The binder covers a helix and a neighboring strand edge on the acyl-CoA thioester hydrolase YbgC from Enterobacteriaceae. It is a nanobody whose CDR3 pairs with the strand through backbone hydrogen bonds while resting side chains against the helix. All structures and binding effects here are model predictions, and experiments might show otherwise.

Target: MVYHASYVAFYERARTEMLRHHHFSQQVLLAERVAFVVRKMTLEYYAPARLDDMLEVQTEITSMRGTALVFTQRIVNAENTLLNEAEVLIVCVDPTQNEASCAS

Starting binder: QVQLVESGGGLVQPGGSLRLSCAASGFTSGINVWGWYRQAPGKQRELVARFSSDGSTDYADSVKGRFTISGDNAKNTVYLQMNSLKPEDTAVYYCNARIIFRGGIIISINYWGQGTQVTVSS

Numbering is sequential along each chain, with no antibody scheme. Each variant is built on the baseline, the best design so far. Substituted residues belong to the binder, and their contact partners to the target.

The first variant changes T to Q at position 28, in CDR1, and S to T at position 108, in CDR3. T28 touches target H23, while S108 lies against E56 and Q58 and pairs with the backbone of V57 and T59. The predicted outcome for engagement is essentially no change, so the baseline stays. Q28 shifts to H21 and F24, and T108 adds a hydrogen bond to E56, with no evident net benefit.

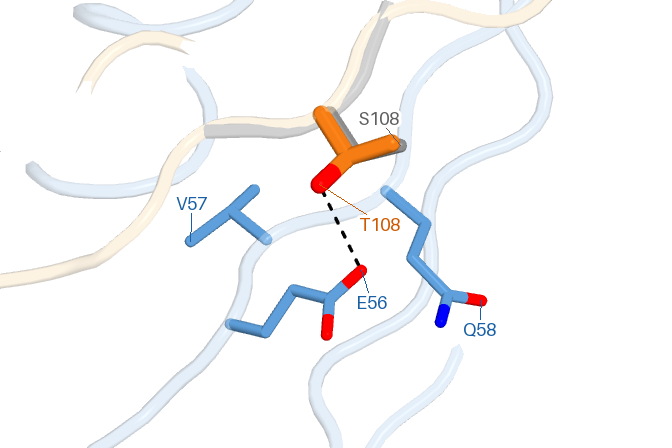
S to T at position 108 beside target E56, V57 and Q58, with the old side chain gray, the new one orange and target residues blue. Dashes in these pictures mark polar contacts in a single prediction; some don't hold up in repeat predictions, and the text doesn't count them.

Next come G to V at position 103 and G to I at position 104, where both CDR3 glycines graze target M54. The computed call is that binding is sharply down. No reliable pose emerges. Glycine permits backbone angles that branched residues resist, so the loop may no longer turn as before.

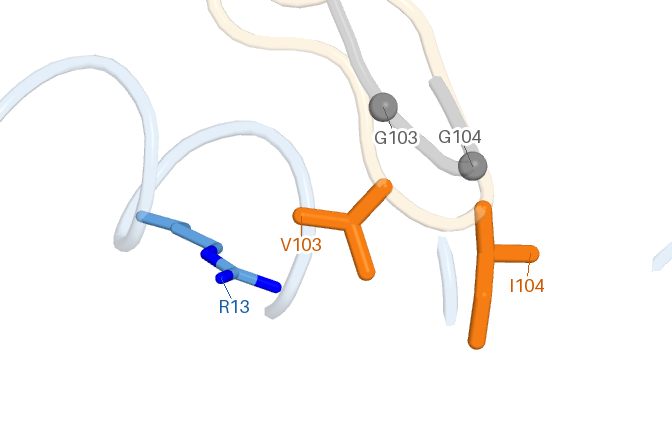
G to V at position 103 and G to I at position 104, near target R13.

Another variant changes G to A at position 104, near target M54, and I to L at position 109, which rests on helix residues E17 and M18. With these in place, the binder is predicted to outbind the baseline, and both are kept. Their partners are unchanged, although binder T28 gains a hydrogen bond to H21. Leucine may fit the helix better, or alanine may steady the loop.

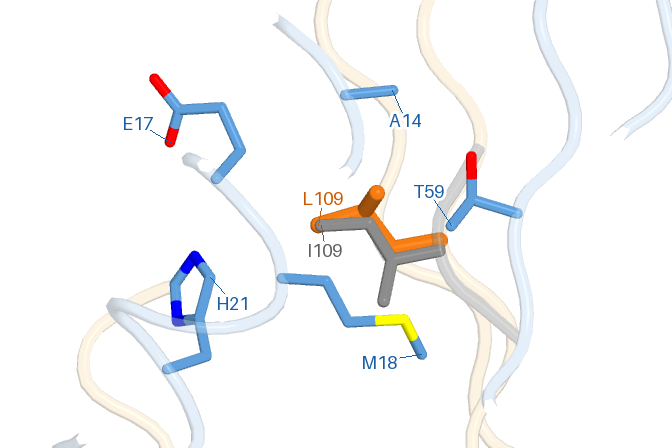
I to L at position 109, with target A14, E17, M18, H21 and T59.

I to P at position 105 is paired with N to Y at position 110. I105 touches target F10, and N110 bonds only to the backbone of T59. The modelled outcome is an improvement, and this becomes the baseline. P105 reaches L55 and V57 as well as F10, while Y110 adds packing against Q58. Either could help by burying more surface.

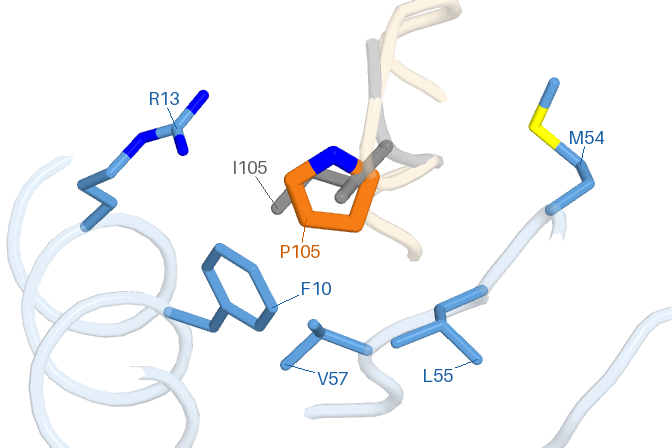
I to P at position 105, with target F10, R13, M54, L55 and V57.

Along the paired strand, I to K at position 106 accompanies Y to G at position 110. I106 lies across target M54 and E56, and Y110 covers Q58. The prediction is that binding is down. Backbone pairing survives and K106 forms a salt bridge with E56, but contact with M54 and Q58 is lost. An exposed charge pair probably cannot repay that packing.

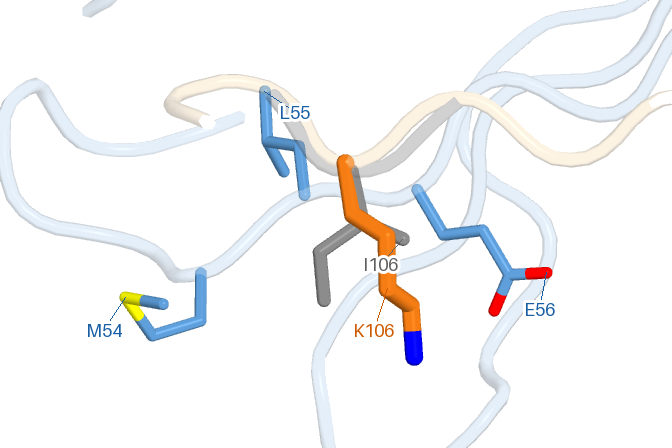
I to K at position 106, with target M54, L55 and E56.

Facing the helix, a variant changes F to L at position 101 and Y to R at position 111. F101 meets target H21, and Y111 meets M18 and H22. So altered, the binder is expected to fall far short of the baseline. It cannot be placed with confidence. One plausible cause is putting a charge where a ring covered the nonpolar M18.

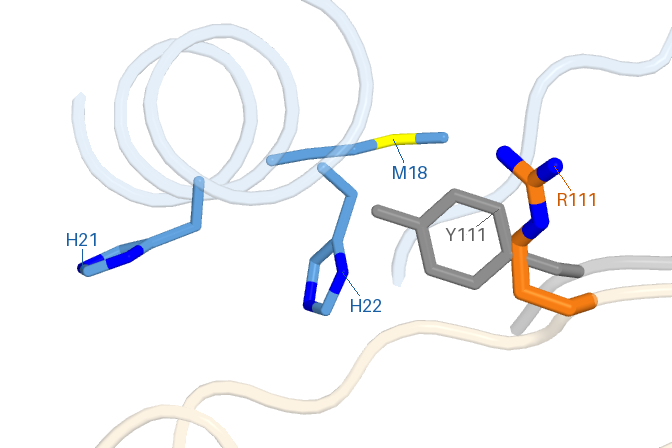
Y to R at position 111, with target M18, H21 and H22.

The next substitutions are I to D at position 107, which rests on target R13 and A14, and S to P at position 108, which bonds to E56, V57 and T59. The predicted outcome is a large loss, with no dependable pose. Proline lacks the amide hydrogen needed for strand pairing, and aspartate removes nonpolar surface, so either could be responsible.

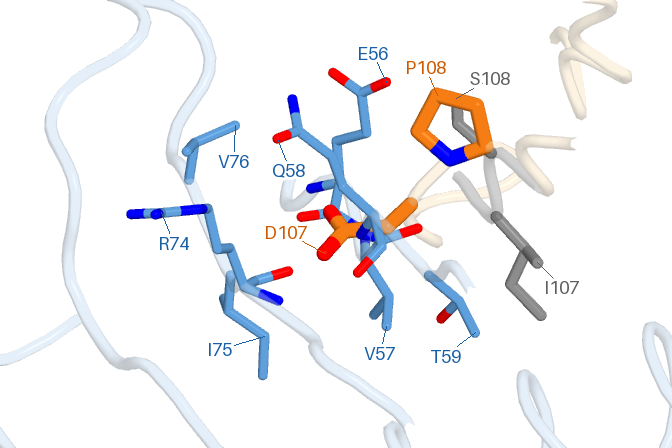
S to P at position 108 and I to D at position 107, laid onto the baseline pose, with target E56 to T59 and R74 to V76.

P to I at position 105 comes with Y to F at position 110. The proline touches target F10, L55 and V57, and the tyrosine covers Q58. The computed call is that binding is about flat, and the baseline stands. I105 retains only F10, while F110 keeps the tyrosine's contacts, suggesting that the hydroxyl is dispensable.

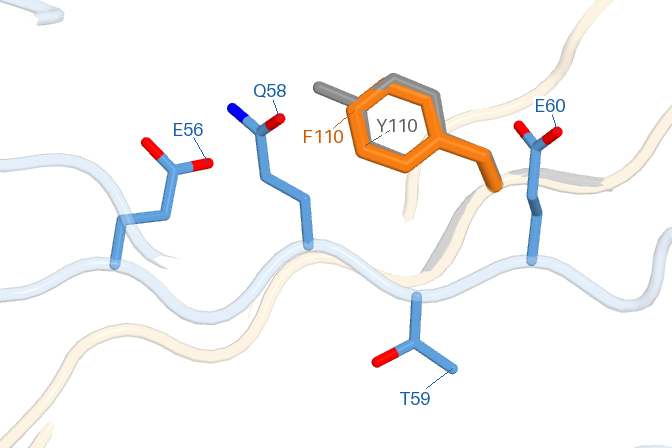
Y to F at position 110, with target E56, Q58, T59 and E60.

Now consider A to G at position 104, which brushes target R13, and Y to R at position 110, over Q58. With this pair, the binder is predicted to underperform the baseline. Both new residues keep those partners, but binder Y111 loses its packing against H22. Arginine may cover the strand less well than a ring, or glycine may loosen the loop.

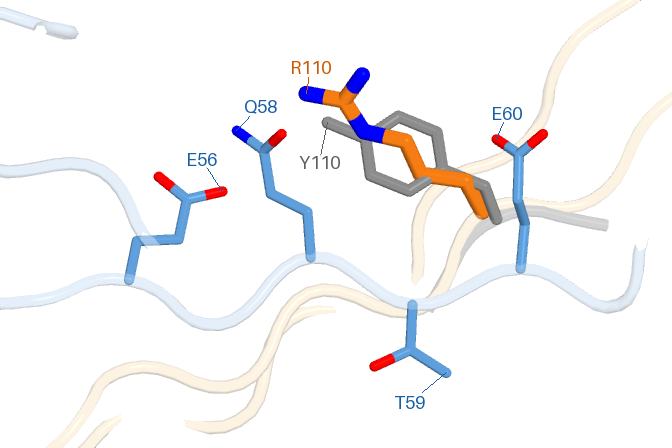
Y to R at position 110, with target E56, Q58, T59 and E60.

A further variant changes P to D at position 105, against target F10, L55 and V57, and L to V at position 109, against E17 and M18. The modelled outcome for engagement is a loss. D105 only skims the surface, V109 no longer reaches E17, and binder V2 and T28 lose H21. A charge likely suits the nonpolar patch poorly, and valine may be too short.

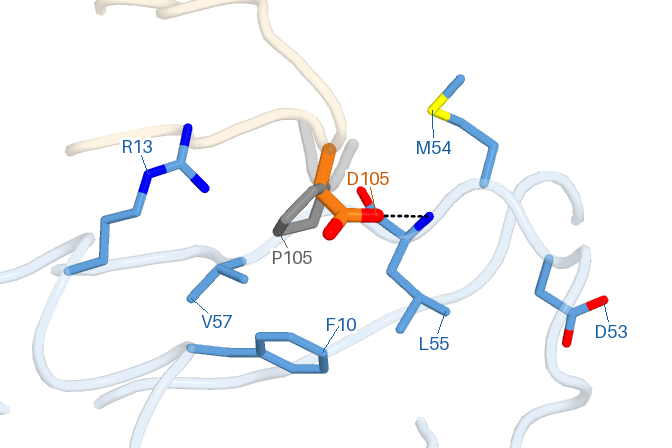
P to D at position 105, with target F10, M54, L55 and V57.

Four substitutions come together: S to T at position 29, F to Y at position 101, P to L at position 105 and L to D at position 109. S29 grazes target H21 and F101 rests on it, P105 covers the F10 patch, and L109 meets E17 and M18. The call from the model is that binding is down. T29 brushes H22 and Y101 hydrogen bonds to it, but L105 loses V57 and D109 loses E17. Binder V2 and T28 also release H21, and I107 releases R13. Repulsion between D109 and target E17 may contribute.

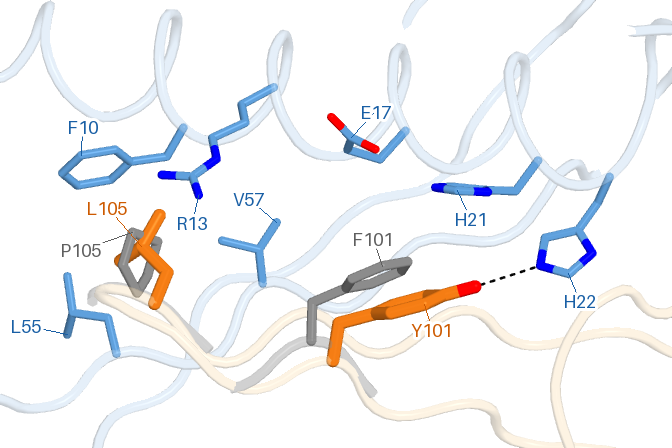
P to L at position 105 and F to Y at position 101, with target F10, H21, H22, L55 and V57.

Another set combines S to D at position 29, G to P at position 30, F to L at position 101 and Y to W at position 111. S29 and F101 adjoin target H21, G30 has no lasting partner, and Y111 lies on M18 and H22. With these in place, the binder is expected to outbind the baseline, and all are carried forward. D29 hydrogen bonds to H21, L101 touches E17 and H21, and P30 still has no steady contact. W111 spans M18, H21 and H22, hydrogen bonding to the last. Binder Q1 and T28 gain bonds to H23, while V2 and T28 leave H21. Fuller coverage of the helix end may explain the gain, though no single substitution can be credited.

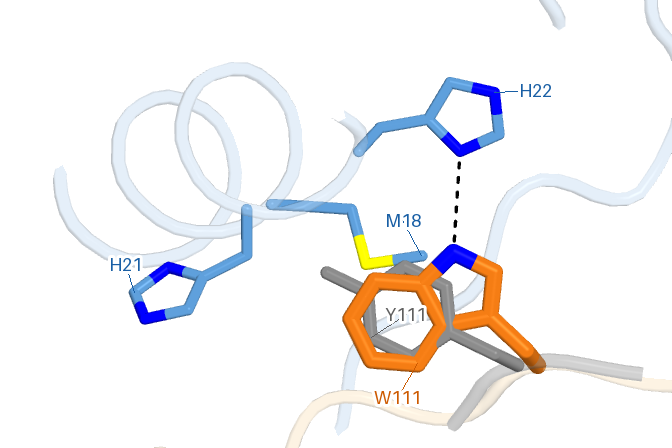
Y to W at position 111, with target M18, H21 and H22.

On this baseline, L to I at position 101 joins S to P at position 108. L101 contacts target E17 and H21, and S108 pairs with V57 and T59. The computed outcome is a large loss. I101 has no stable partner, and P108 touches E56 without any backbone pairing. Binder Q1 and V2 lose their bonds to H23 and H22, although A104 gains a bond to R13 and I107 reaches E17. Interrupted strand pairing is the likeliest cause.

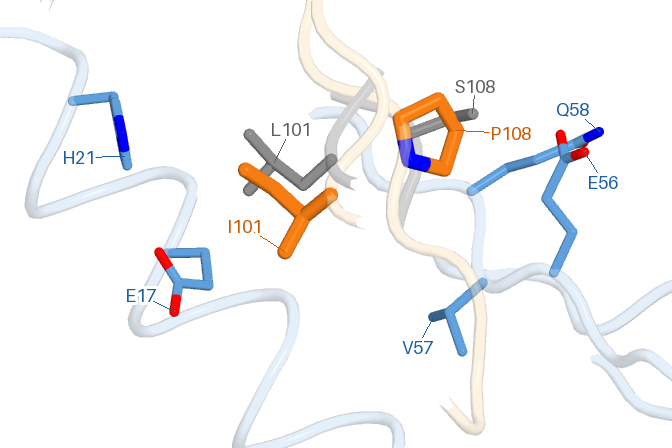
S to P at position 108 and L to I at position 101, with target E17, H21 and E56 to Q58.

The next variant changes D to E at position 29, L to N at position 109, Y to P at position 110 and W to E at position 111. D29 bonds to target H21, L109 and W111 cover the helix around M18, and Y110 pairs with T59. The prediction is that binding is steeply down. No trustworthy pose remains to inspect, but proline probably disrupts the pairing while the polar replacements strip nonpolar cover from the helix.

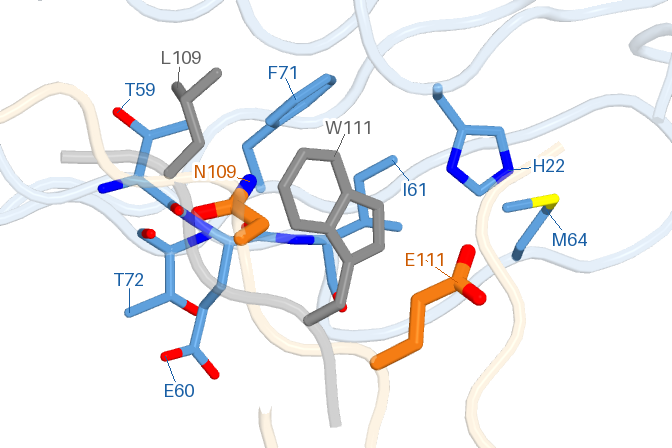
L to N at position 109 and W to E at position 111, laid onto the baseline pose, with target H22, T59, E60, I61 and M64.

Y to N at position 110 and W to Y at position 111 restore starting residues. Y110 covers target Q58, and W111 covers M18, H21 and H22. With both restored, the binder is predicted to trail the baseline. N110 keeps only its backbone bond, Y111 gives up H21 and the hydrogen bond to H22, and binder Q1 and T28 lose H23. The smaller side chains presumably bury less surface.

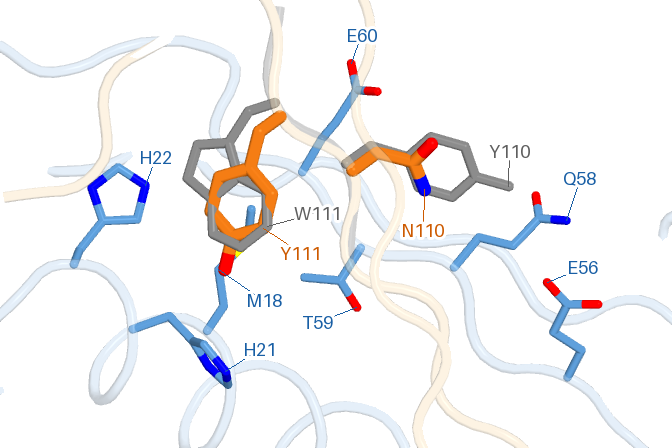
Y to N at position 110 and W to Y at position 111, with target M18, H21, H22, Q58 and T59.

P to Y at position 105 is combined with I to Y at position 107. P105 sits on target F10, L55 and V57, and I107 on R13 and A14. The expected outcome for engagement is a loss. The same partners are covered, with V57 passing to Y107, but binder Q1, V2 and T28 lose hydrogen bonds around H22 and H23. The bulky rings may shift the whole binder.

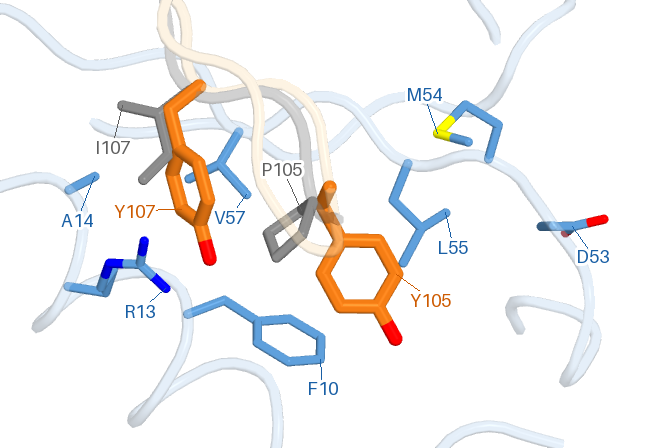
I to Y at position 107 and P to Y at position 105, with target F10, R13, A14, L55 and V57.

The best design overall carries D29, P30, L101, A104, P105, L109, Y110 and W111. Its interface is modelled with confidence, and it is predicted to bind far better than the starting nanobody.

Final binder: QVQLVESGGGLVQPGGSLRLSCAASGFTDPINVWGWYRQAPGKQRELVARFSSDGSTDYADSVKGRFTISGDNAKNTVYLQMNSLKPEDTAVYYCNARIILRGAPIISLYWWGQGTQVTVSS

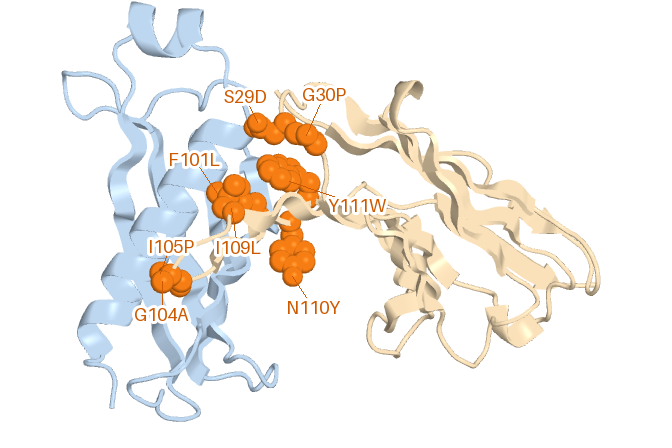
The final complex, with the target pale blue, the binder pale orange and side chains that differ from the start as orange spheres.

On this target, the predictions favor a CDR3 whose backbone at positions 106, 108 and 110 pairs with target L55, V57 and T59. Side chain preferences are inferences, since every variant combines substitutions. Along the strand, they point to isoleucine at 106, serine or threonine at 108, and an aromatic ring at 110 over target Q58. Toward the helix, they point to proline or isoleucine at 105, isoleucine at 107 and leucine at 109. Around target H21 and H22, they favor tryptophan at 111 together with leucine at 101 and aspartate at 29. They argue against proline at 108 or 110, branched residues at 103 and 104 together, paired tyrosines at 105 and 107, and charges at 105, 107, 109 or 111, where the binder covers nonpolar target surface.